# Nanobody side chains at the surface of an acyl carrier protein

The target is an acyl carrier protein from Luteimonas.

Target sequence: MENSAILRRLTEMLQERVGSTDIPITAQTRLQELGIDSIIQVDIMLDLESELDFTFKSMSLPKDPTVEQIVALIQDAMAGGQTA

Starting nanobody, numbered sequentially: QVQLVESGGGLVQAGGSLRLSCAASGSSSPPFYMGWYRQAPGKERELVAAILWDGRTDYADSVKGRFTISRDNAKNTVYLQMNSLKPEDTAVYYCNFEFVDEDPDYVYLDVYWGKGTPVTVSS

Predicted structure:
């Protein structure tokens, strides 16, 4: 899946959890800026694994990541085994 | 140190009921996920029922309408009410708690399993 598709889907999931679209979500947005705590972060990451059919390399995830950091983690997990 | 204590299993006749309990001690935070799994002899462990931090539930098709999962977050306890029991429900039942934990740099998912409680349903 291309980075732009991952970013779009992640942005949609974040907007669903915030419950409002008046907060701009960009690649540089940090999850805590959206009011997303560690529990919601884990829930989102597990939903992404299920929807995109991949496994994160570690469930020891960065605290308060930016949107682009999450996209990078997903891209890395999806590419690591497939490109070999 | 989190410890899980299961109770409520035993021998029951088909059509009967049992209520399983599983309490987590040693944790100061509410669990992210609480679940019941079962394993019959010669079979793989399977999900029976789960309840998430926000109250969402999931049930195996074979138990829908007969089993109900519930929780008491103040006691870090999960329950499984098992009604209309059948011989095919015979298994060792395991509780599973998962907690979100964190340090200054990372967020973790900590997973705990109970030792199992046997349930036998006689025909």
């Amino acid at each position: 899946m291309e980075n732009s598709a991952i970013l779009r889907r992640l942005t949609e999931m974040l907007q669903e959890r915030v419950g409002s679209t008046d907060i701009p979500i960009t690649a540089q947005t940090r999850l805590q800026e959206l009011g997303i705590d560690s529990i919601i972060q884990v829930d989102i990451m597990l939903d992404l694994e299920s929807e995109l059919d991949f496994t994160f390399k570690s469930m020891s995830l960065p605290k308060d990541p930016t949107v682009e950091q999450i996209v990078a983690l997903i891209q890395d997990a999806m590419a690591g085994g497939q490109t070999a | 140190q989190v410890q899980l204590v299961e109770s409520g299993g035993g021998l029951v006749q088909a059509g009967g009921s049992l209520r399983l309990s599983c309490a987590a001690s040693g944790s100061s935070s509410p669990p992210f996920y609480m679940g019941w799994y079962r394993q019959a002899p010669g079979k793989e462990r399977e999900l029976v029922a789960a309840i998430l931090w926000d109250g969402r539930t999931d049930y195996a098709d074979s138990v829908k309408g007969r089993f109900t999962i519930s929780r008491d977050n103040a006691k870090n306890t999960v329950y499984l009410q098992m009604n209309s029991l059948k011989p095919e429900d015979t298994a060792v039942y395991y509780c599973n708690f998962e907690f979100v934990d964190e340090d200054p740099d990372y967020v973790y998912l900590d997973v705990y399993w109970g030792k199992g409680t046997p349930v036998t349903v006689s025909s």

All structures and binding outcomes here are computer predictions, not measurements.

## The CDR3 strand

Round 1 changes the nanobody's Val107 to Trp and Tyr108 to Trp, and predicted binding is reduced. In the parent sequence, the best design so far, Val107 pairs its backbone with target Leu61 and Tyr108 rests on target Ser60. The variant has no reliable docking position, perhaps because two bulky rings crowd this strand, and is discarded.

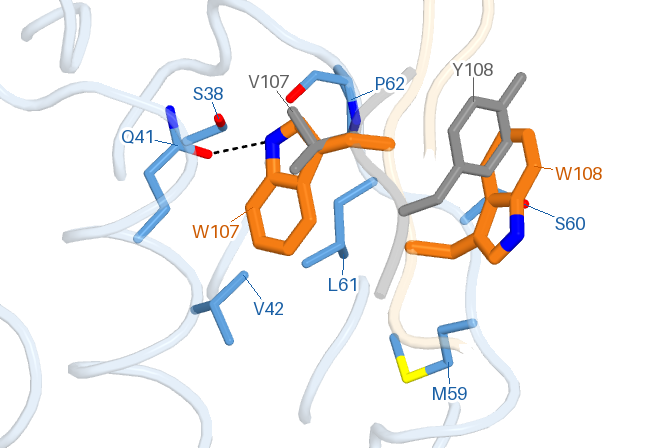
Val107 to Trp and Tyr108 to Trp near target Ser60, Leu61 and Pro62, with old side chains gray, new ones orange and target residues blue. These views use one predicted model apiece and draw its polar contacts as dashes; the text follows the consensus of the predictions, so the two can differ.

## The acidic helix and its surroundings

Round 2, Ser29 to Gly with Asp58 to Arg, is predicted to be neutral. Position 29 makes no lasting contact either way. Arg58 adds a salt bridge to target Asp47, but an exposed ion pair may barely repay the cost of shedding water. The parent stays.

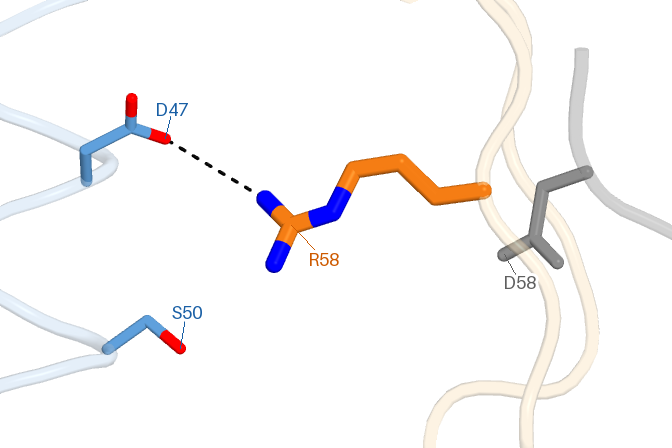
Asp58 to Arg beside target Asp47 and Ser50.

In round 3, Arg56 to Lys and Pro104 to Asp give a large predicted gain. Arg56 bridged to target Asp43, whereas Lys56 only grazes Asp47, and position 104 just brushes target Lys63 before and after. These contacts don't explain the gain, but the binder seems to resettle: Tyr33 reaches target Leu46 and Ser50, and Tyr37 reaches target Thr55, while Phe32 loses several contacts. Both changes are carried forward.

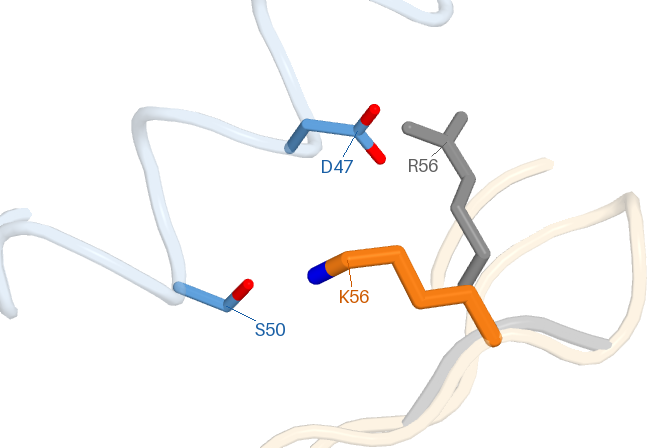
Arg56 to Lys near target Asp47 and Ser50, with the old binder superimposed on the new pose.

Round 4 makes Trp53 to Phe and Glu98 to Lys, and predicted affinity increases. Glu98 sat near target Glu49, negative against negative; Lys98 forms a salt bridge there and lays its chain on target Leu46. Phe53 settles against target Ile39, which Trp only skimmed, and the binder's Phe32 regains target Val42 and Leu46. Charge reversal is an appealing explanation, though either change could contribute. This becomes the parent sequence.

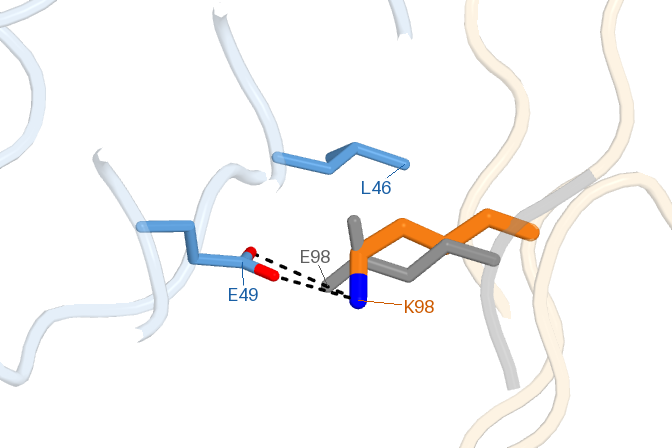
Glu98 to Lys with target Leu46 and Glu49.

With Lys56 to Arg and Lys98 to Arg, round 5 shows a predicted loss. In the current parent, Lys56 bridges target Asp43 and Asp47, despite nearby Arg17; the binder's new Arg56 keeps only Asp43. Arg98 holds target Glu49 but leaves Leu46, and the binder's Tyr37 and Trp113 lose target Thr55. Side-chain shape seems to matter as well as charge, and both lysines stay.

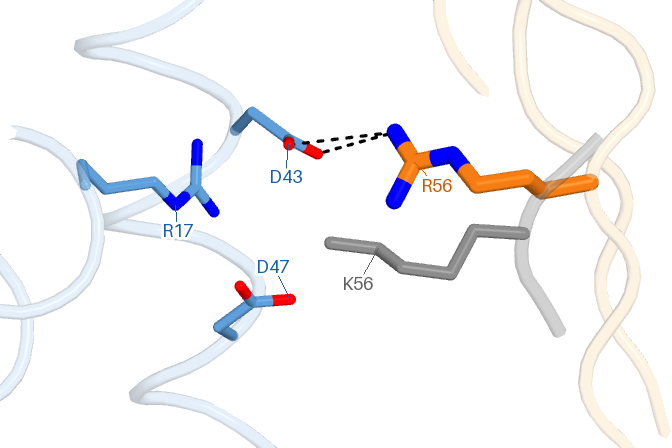
Lys56 to Arg near target Arg17, Asp43 and Asp47.

## The CDR3 tip, the paired strand and the hydrophobic patch

Round 6 tries Asp104 to Pro and Tyr106 to Trp, leaving predicted binding essentially unchanged. Position 104 remains at the fringe of target Lys63, while Trp106 adds target Ser60 to the tyrosine's Leu61 and Pro62. Both positions look tolerant, which hints that Lys56 mattered more in round 3. Neither change is kept.

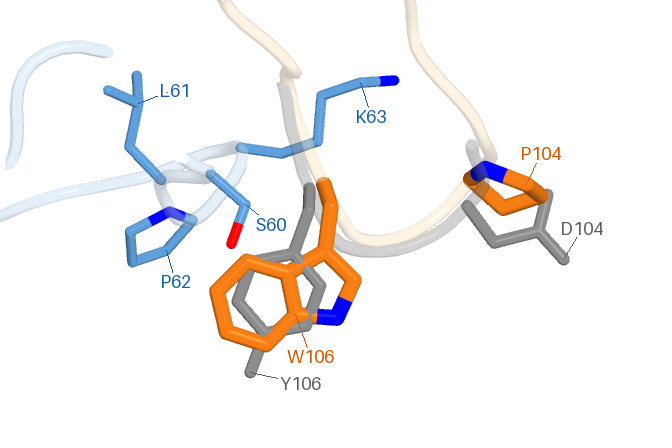
Tyr106 to Trp and Asp104 to Pro along target Ser60, Leu61, Pro62 and Lys63.

Round 7, Phe32 to Ala plus Tyr108 to Gly, is predicted to be strongly deleterious. The parent's Phe32 covers Ile39, Val42, Asp43 and Leu46 on the target helix, and its Tyr108 lies over target Ser60. Removing both rings probably strips away too much packing, and no convincing complex emerges.

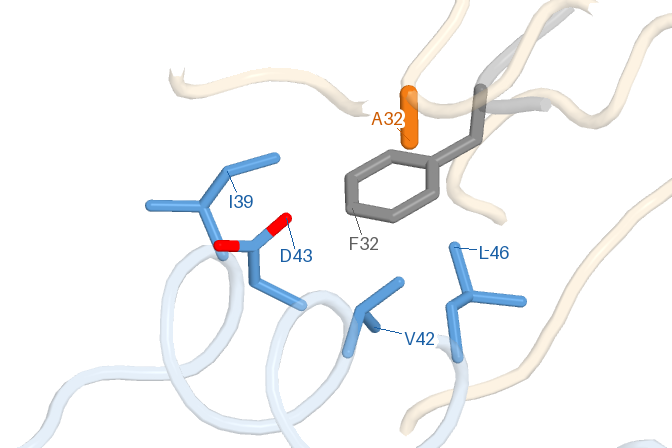
Phe32 to Ala facing target Ile39, Val42, Asp43 and Leu46.

Predicted affinity also decreases sharply in round 8, with Phe32 to Ile and Val111 to Gln. Val111 had packed against target Lys57 and Ser58, with a backbone hydrogen bond to the latter. The variant's placement is uncertain. Ile may cover the helix poorly, or polar Gln may suit the strand less well.

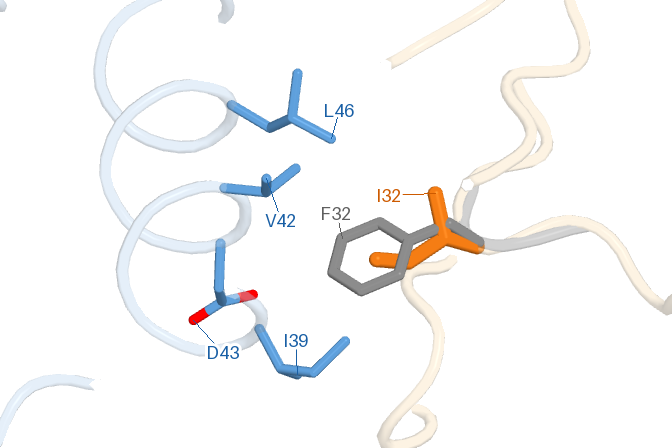
Phe32 to Ile, overlaid on the earlier pose, with target Ile39, Val42, Asp43 and Leu46.

Round 9 changes Tyr108 to Gln and Leu109 to Trp, for a large predicted loss. Gln108 still meets target Ser60. Leu109 sat against target Phe56 and Met59, pairing backbones with Met59; Trp keeps all this and adds Val42, Met45 and Leu46. However, Phe32 loses target Ile39 and Lys56 loses target Asp47, so the larger ring may push the binder out of position.

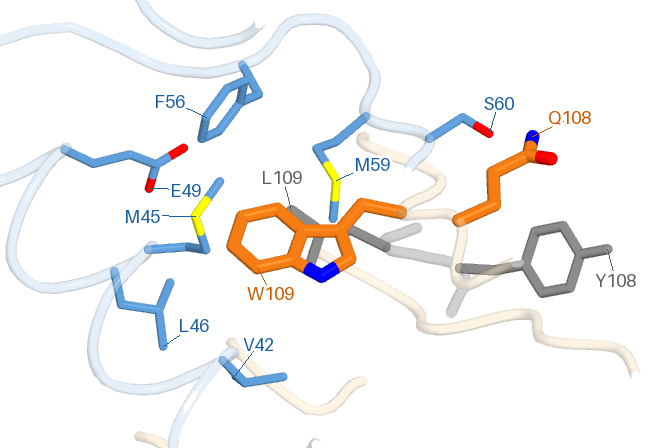
Leu109 to Trp and Tyr108 to Gln among target Val42, Met45, Leu46, Phe56, Met59 and Ser60.

In round 10, Val107 to Glu and Leu109 to Ser greatly reduce predicted binding. The original side chains provided nonpolar contact with target Leu61 and Lys63, and with Phe56 and Met59, respectively. The model cannot place the variant with confidence, plausibly because polar groups are costly to bury along this strand.

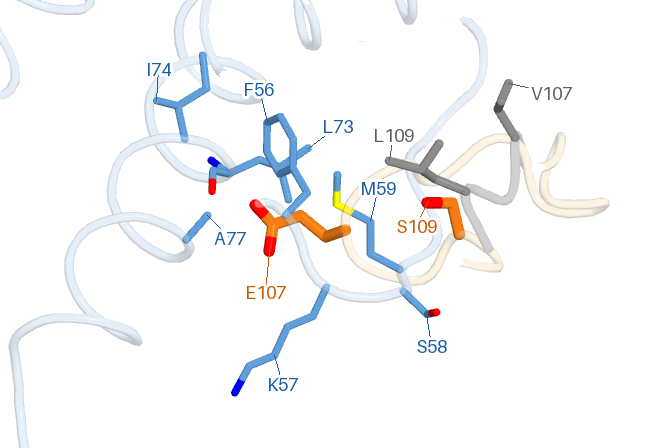
Val107 to Glu and Leu109 to Ser, overlaid on the earlier pose, with target Phe56, Lys57, Ser58 and Met59.

Round 11 pairs Tyr106 to Lys with Leu109 to Ile and is predicted to be neutral. Lys106 keeps target Leu61 but gives up Pro62. Ile109 trades target Phe56 for Val42 and preserves the backbone bond to Met59. A hydrophobic side chain of the same size apparently serves, and the parent is retained.

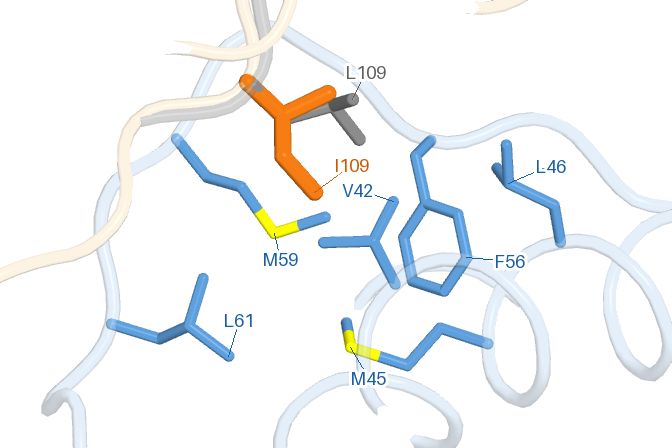
Leu109 to Ile amid target Val42, Phe56 and Met59.

## The helix face and the adjoining strand

Round 12 combines Lys98 to Arg with Asp104 to Pro, and predicted binding is much reduced. Arg98 keeps target Leu46 and Glu49, and Pro104 remains marginal to target Lys63, but Tyr37 loses target Thr55 and Lys56 loses target Asp43. Since Pro104 was tolerated in round 6 and both Arg98 variants lose ground, arginine is the likelier cause.

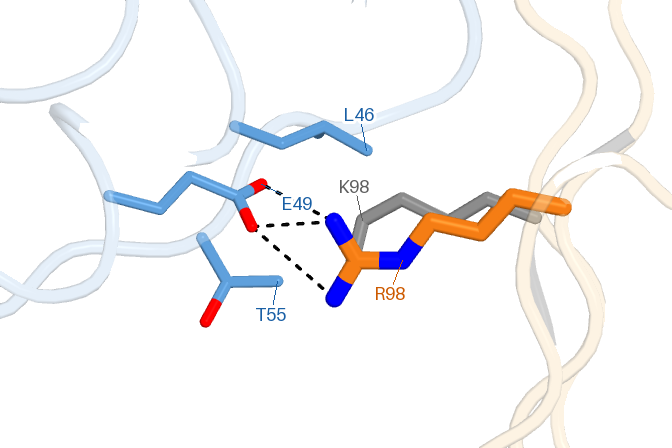
Lys98 to Arg near target Leu46, Glu49 and Thr55.

For round 13, Phe32 to Gly and Leu52 to Ala, the result is a large predicted loss. Gly32 gives up the ring's whole footprint on the helix, and Ala52 loses leucine's faint contact with target Asp43. Phe53 also leaves target Ile39, and Lys56 leaves target Asp43, suggesting that the deleted side chains support their neighbors.

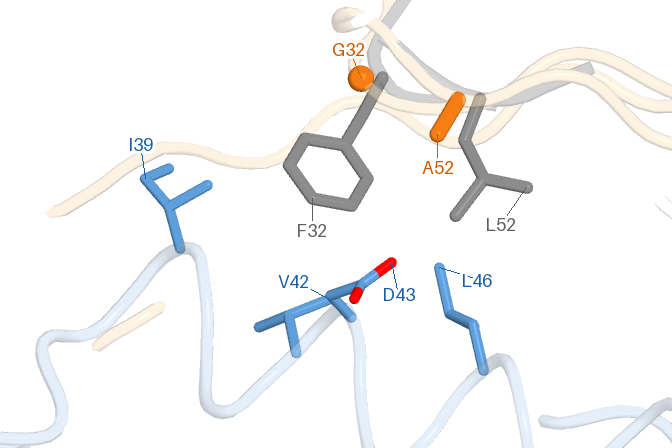
Phe32 to Gly and Leu52 to Ala opposite target Ile39, Val42, Asp43 and Leu46.

Round 14's changes, Phe32 to Leu and Asp103 to Glu, are predicted to be very deleterious. Leu32 holds target Val42 and Leu46 but misses Ile39 and Asp43. Glu103 loses a backbone hydrogen bond to target Lys63, although the binder's Asp104 picks one up. Phe53 and Lys56 lose the same contacts as in round 13, so leucine may be too small a substitute.

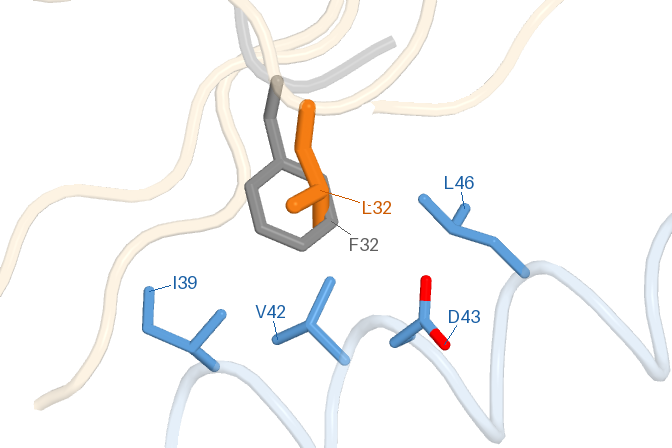
Phe32 to Leu against target Ile39, Val42, Asp43 and Leu46.

In round 15, Tyr33 to Leu and Leu109 to Val make predicted affinity decrease steeply. Position 33 still touches target Leu46, and Val109 exchanges target Phe56 for Val42 while keeping Met59, much as Ile did. Lys56 loses target Asp43. Smaller side chains may pack more loosely, but the contacts don't reveal which change is responsible.

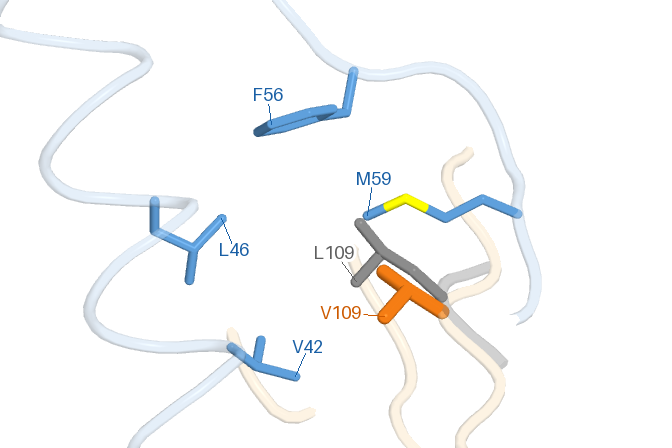
Leu109 to Val near target Val42, Leu46, Phe56 and Met59.

Round 16 introduces Val100 to Phe and Leu109 to Tyr, with a large predicted loss. Phe100 adds target Ser38 to valine's Val42 contact, and Tyr109 retains leucine's partners. Meanwhile Lys56 loses both salt bridges and Tyr37 leaves target Thr55. Extra bulk in the center may pry the edges apart.

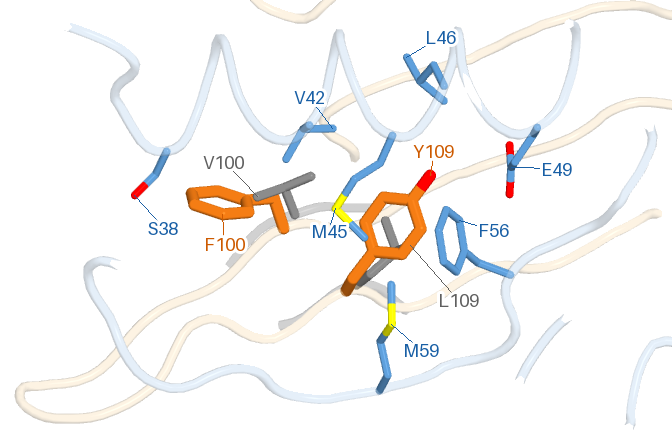
Leu109 to Tyr and Val100 to Phe among target Ser38, Val42, Phe56 and Met59.

Round 17 makes Tyr106 to Gly and Val111 to Phe, and predicted binding is substantially reduced. Tyr106 had covered target Leu61 and Pro62, and Val111 had fitted against target Lys57 and Ser58. No dependable binding mode remains. Glycine may loosen the loop, or phenylalanine may crowd the strand's end.

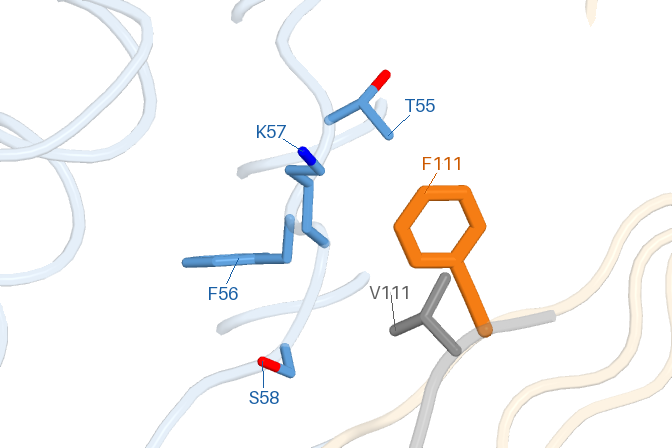
Val111 to Phe beside target Thr55, Phe56, Lys57 and Ser58.

## The complete interface

The best design is the parent sequence from round 4, carrying Trp53 to Phe, Arg56 to Lys, Glu98 to Lys and Pro104 to Asp. Its predicted binding is greatly improved over the start, with moderate confidence in the modelled interface.

Final sequence: QVQLVESGGGLVQAGGSLRLSCAASGSSSPPFYMGWYRQAPGKERELVAAILFDGKTDYADSVKGRFTISRDNAKNTVYLQMNSLKPEDTAVYYCNFKFVDEDDDYVYLDVYWGKGTPVTVSS

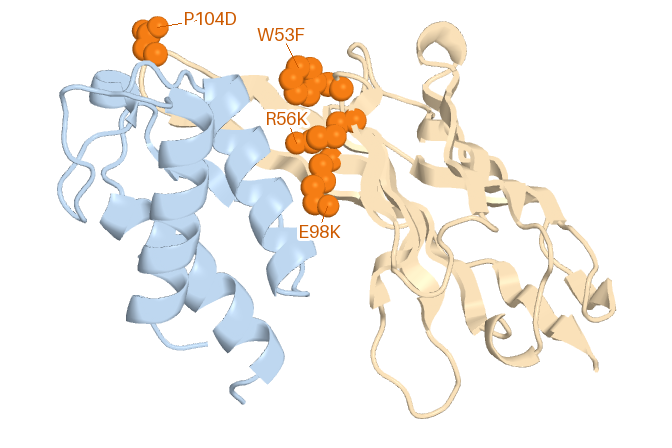
The final complex, with the target pale blue, the binder pale orange and side chains that differ from the start as orange spheres.

Because changes came in pairs, preferences at single positions are inferences. On the target helix, the predictions favor broad aromatic cover from binder Phe32 over Ile39, Val42 and Leu46, flanked by Tyr33 and Phe53. They favor lysine over arginine at binder positions 56, facing target Asp43 and Asp47, and 98, facing target Glu49.

Along the target's Ser58 to Lys63 stretch, they favor a backbone-paired CDR3 with modest hydrophobic side chains: Val107, Leu or Ile at 109, and Val111, with Val100 nearby. Binder position 104 looks tolerant, and 106 accepts Trp or Lys. The predictions argue against shrinking Phe32, placing a negative charge opposite target Glu49, and putting polar groups or large rings at binder positions 107, 109 and 111, even when a ring adds contacts.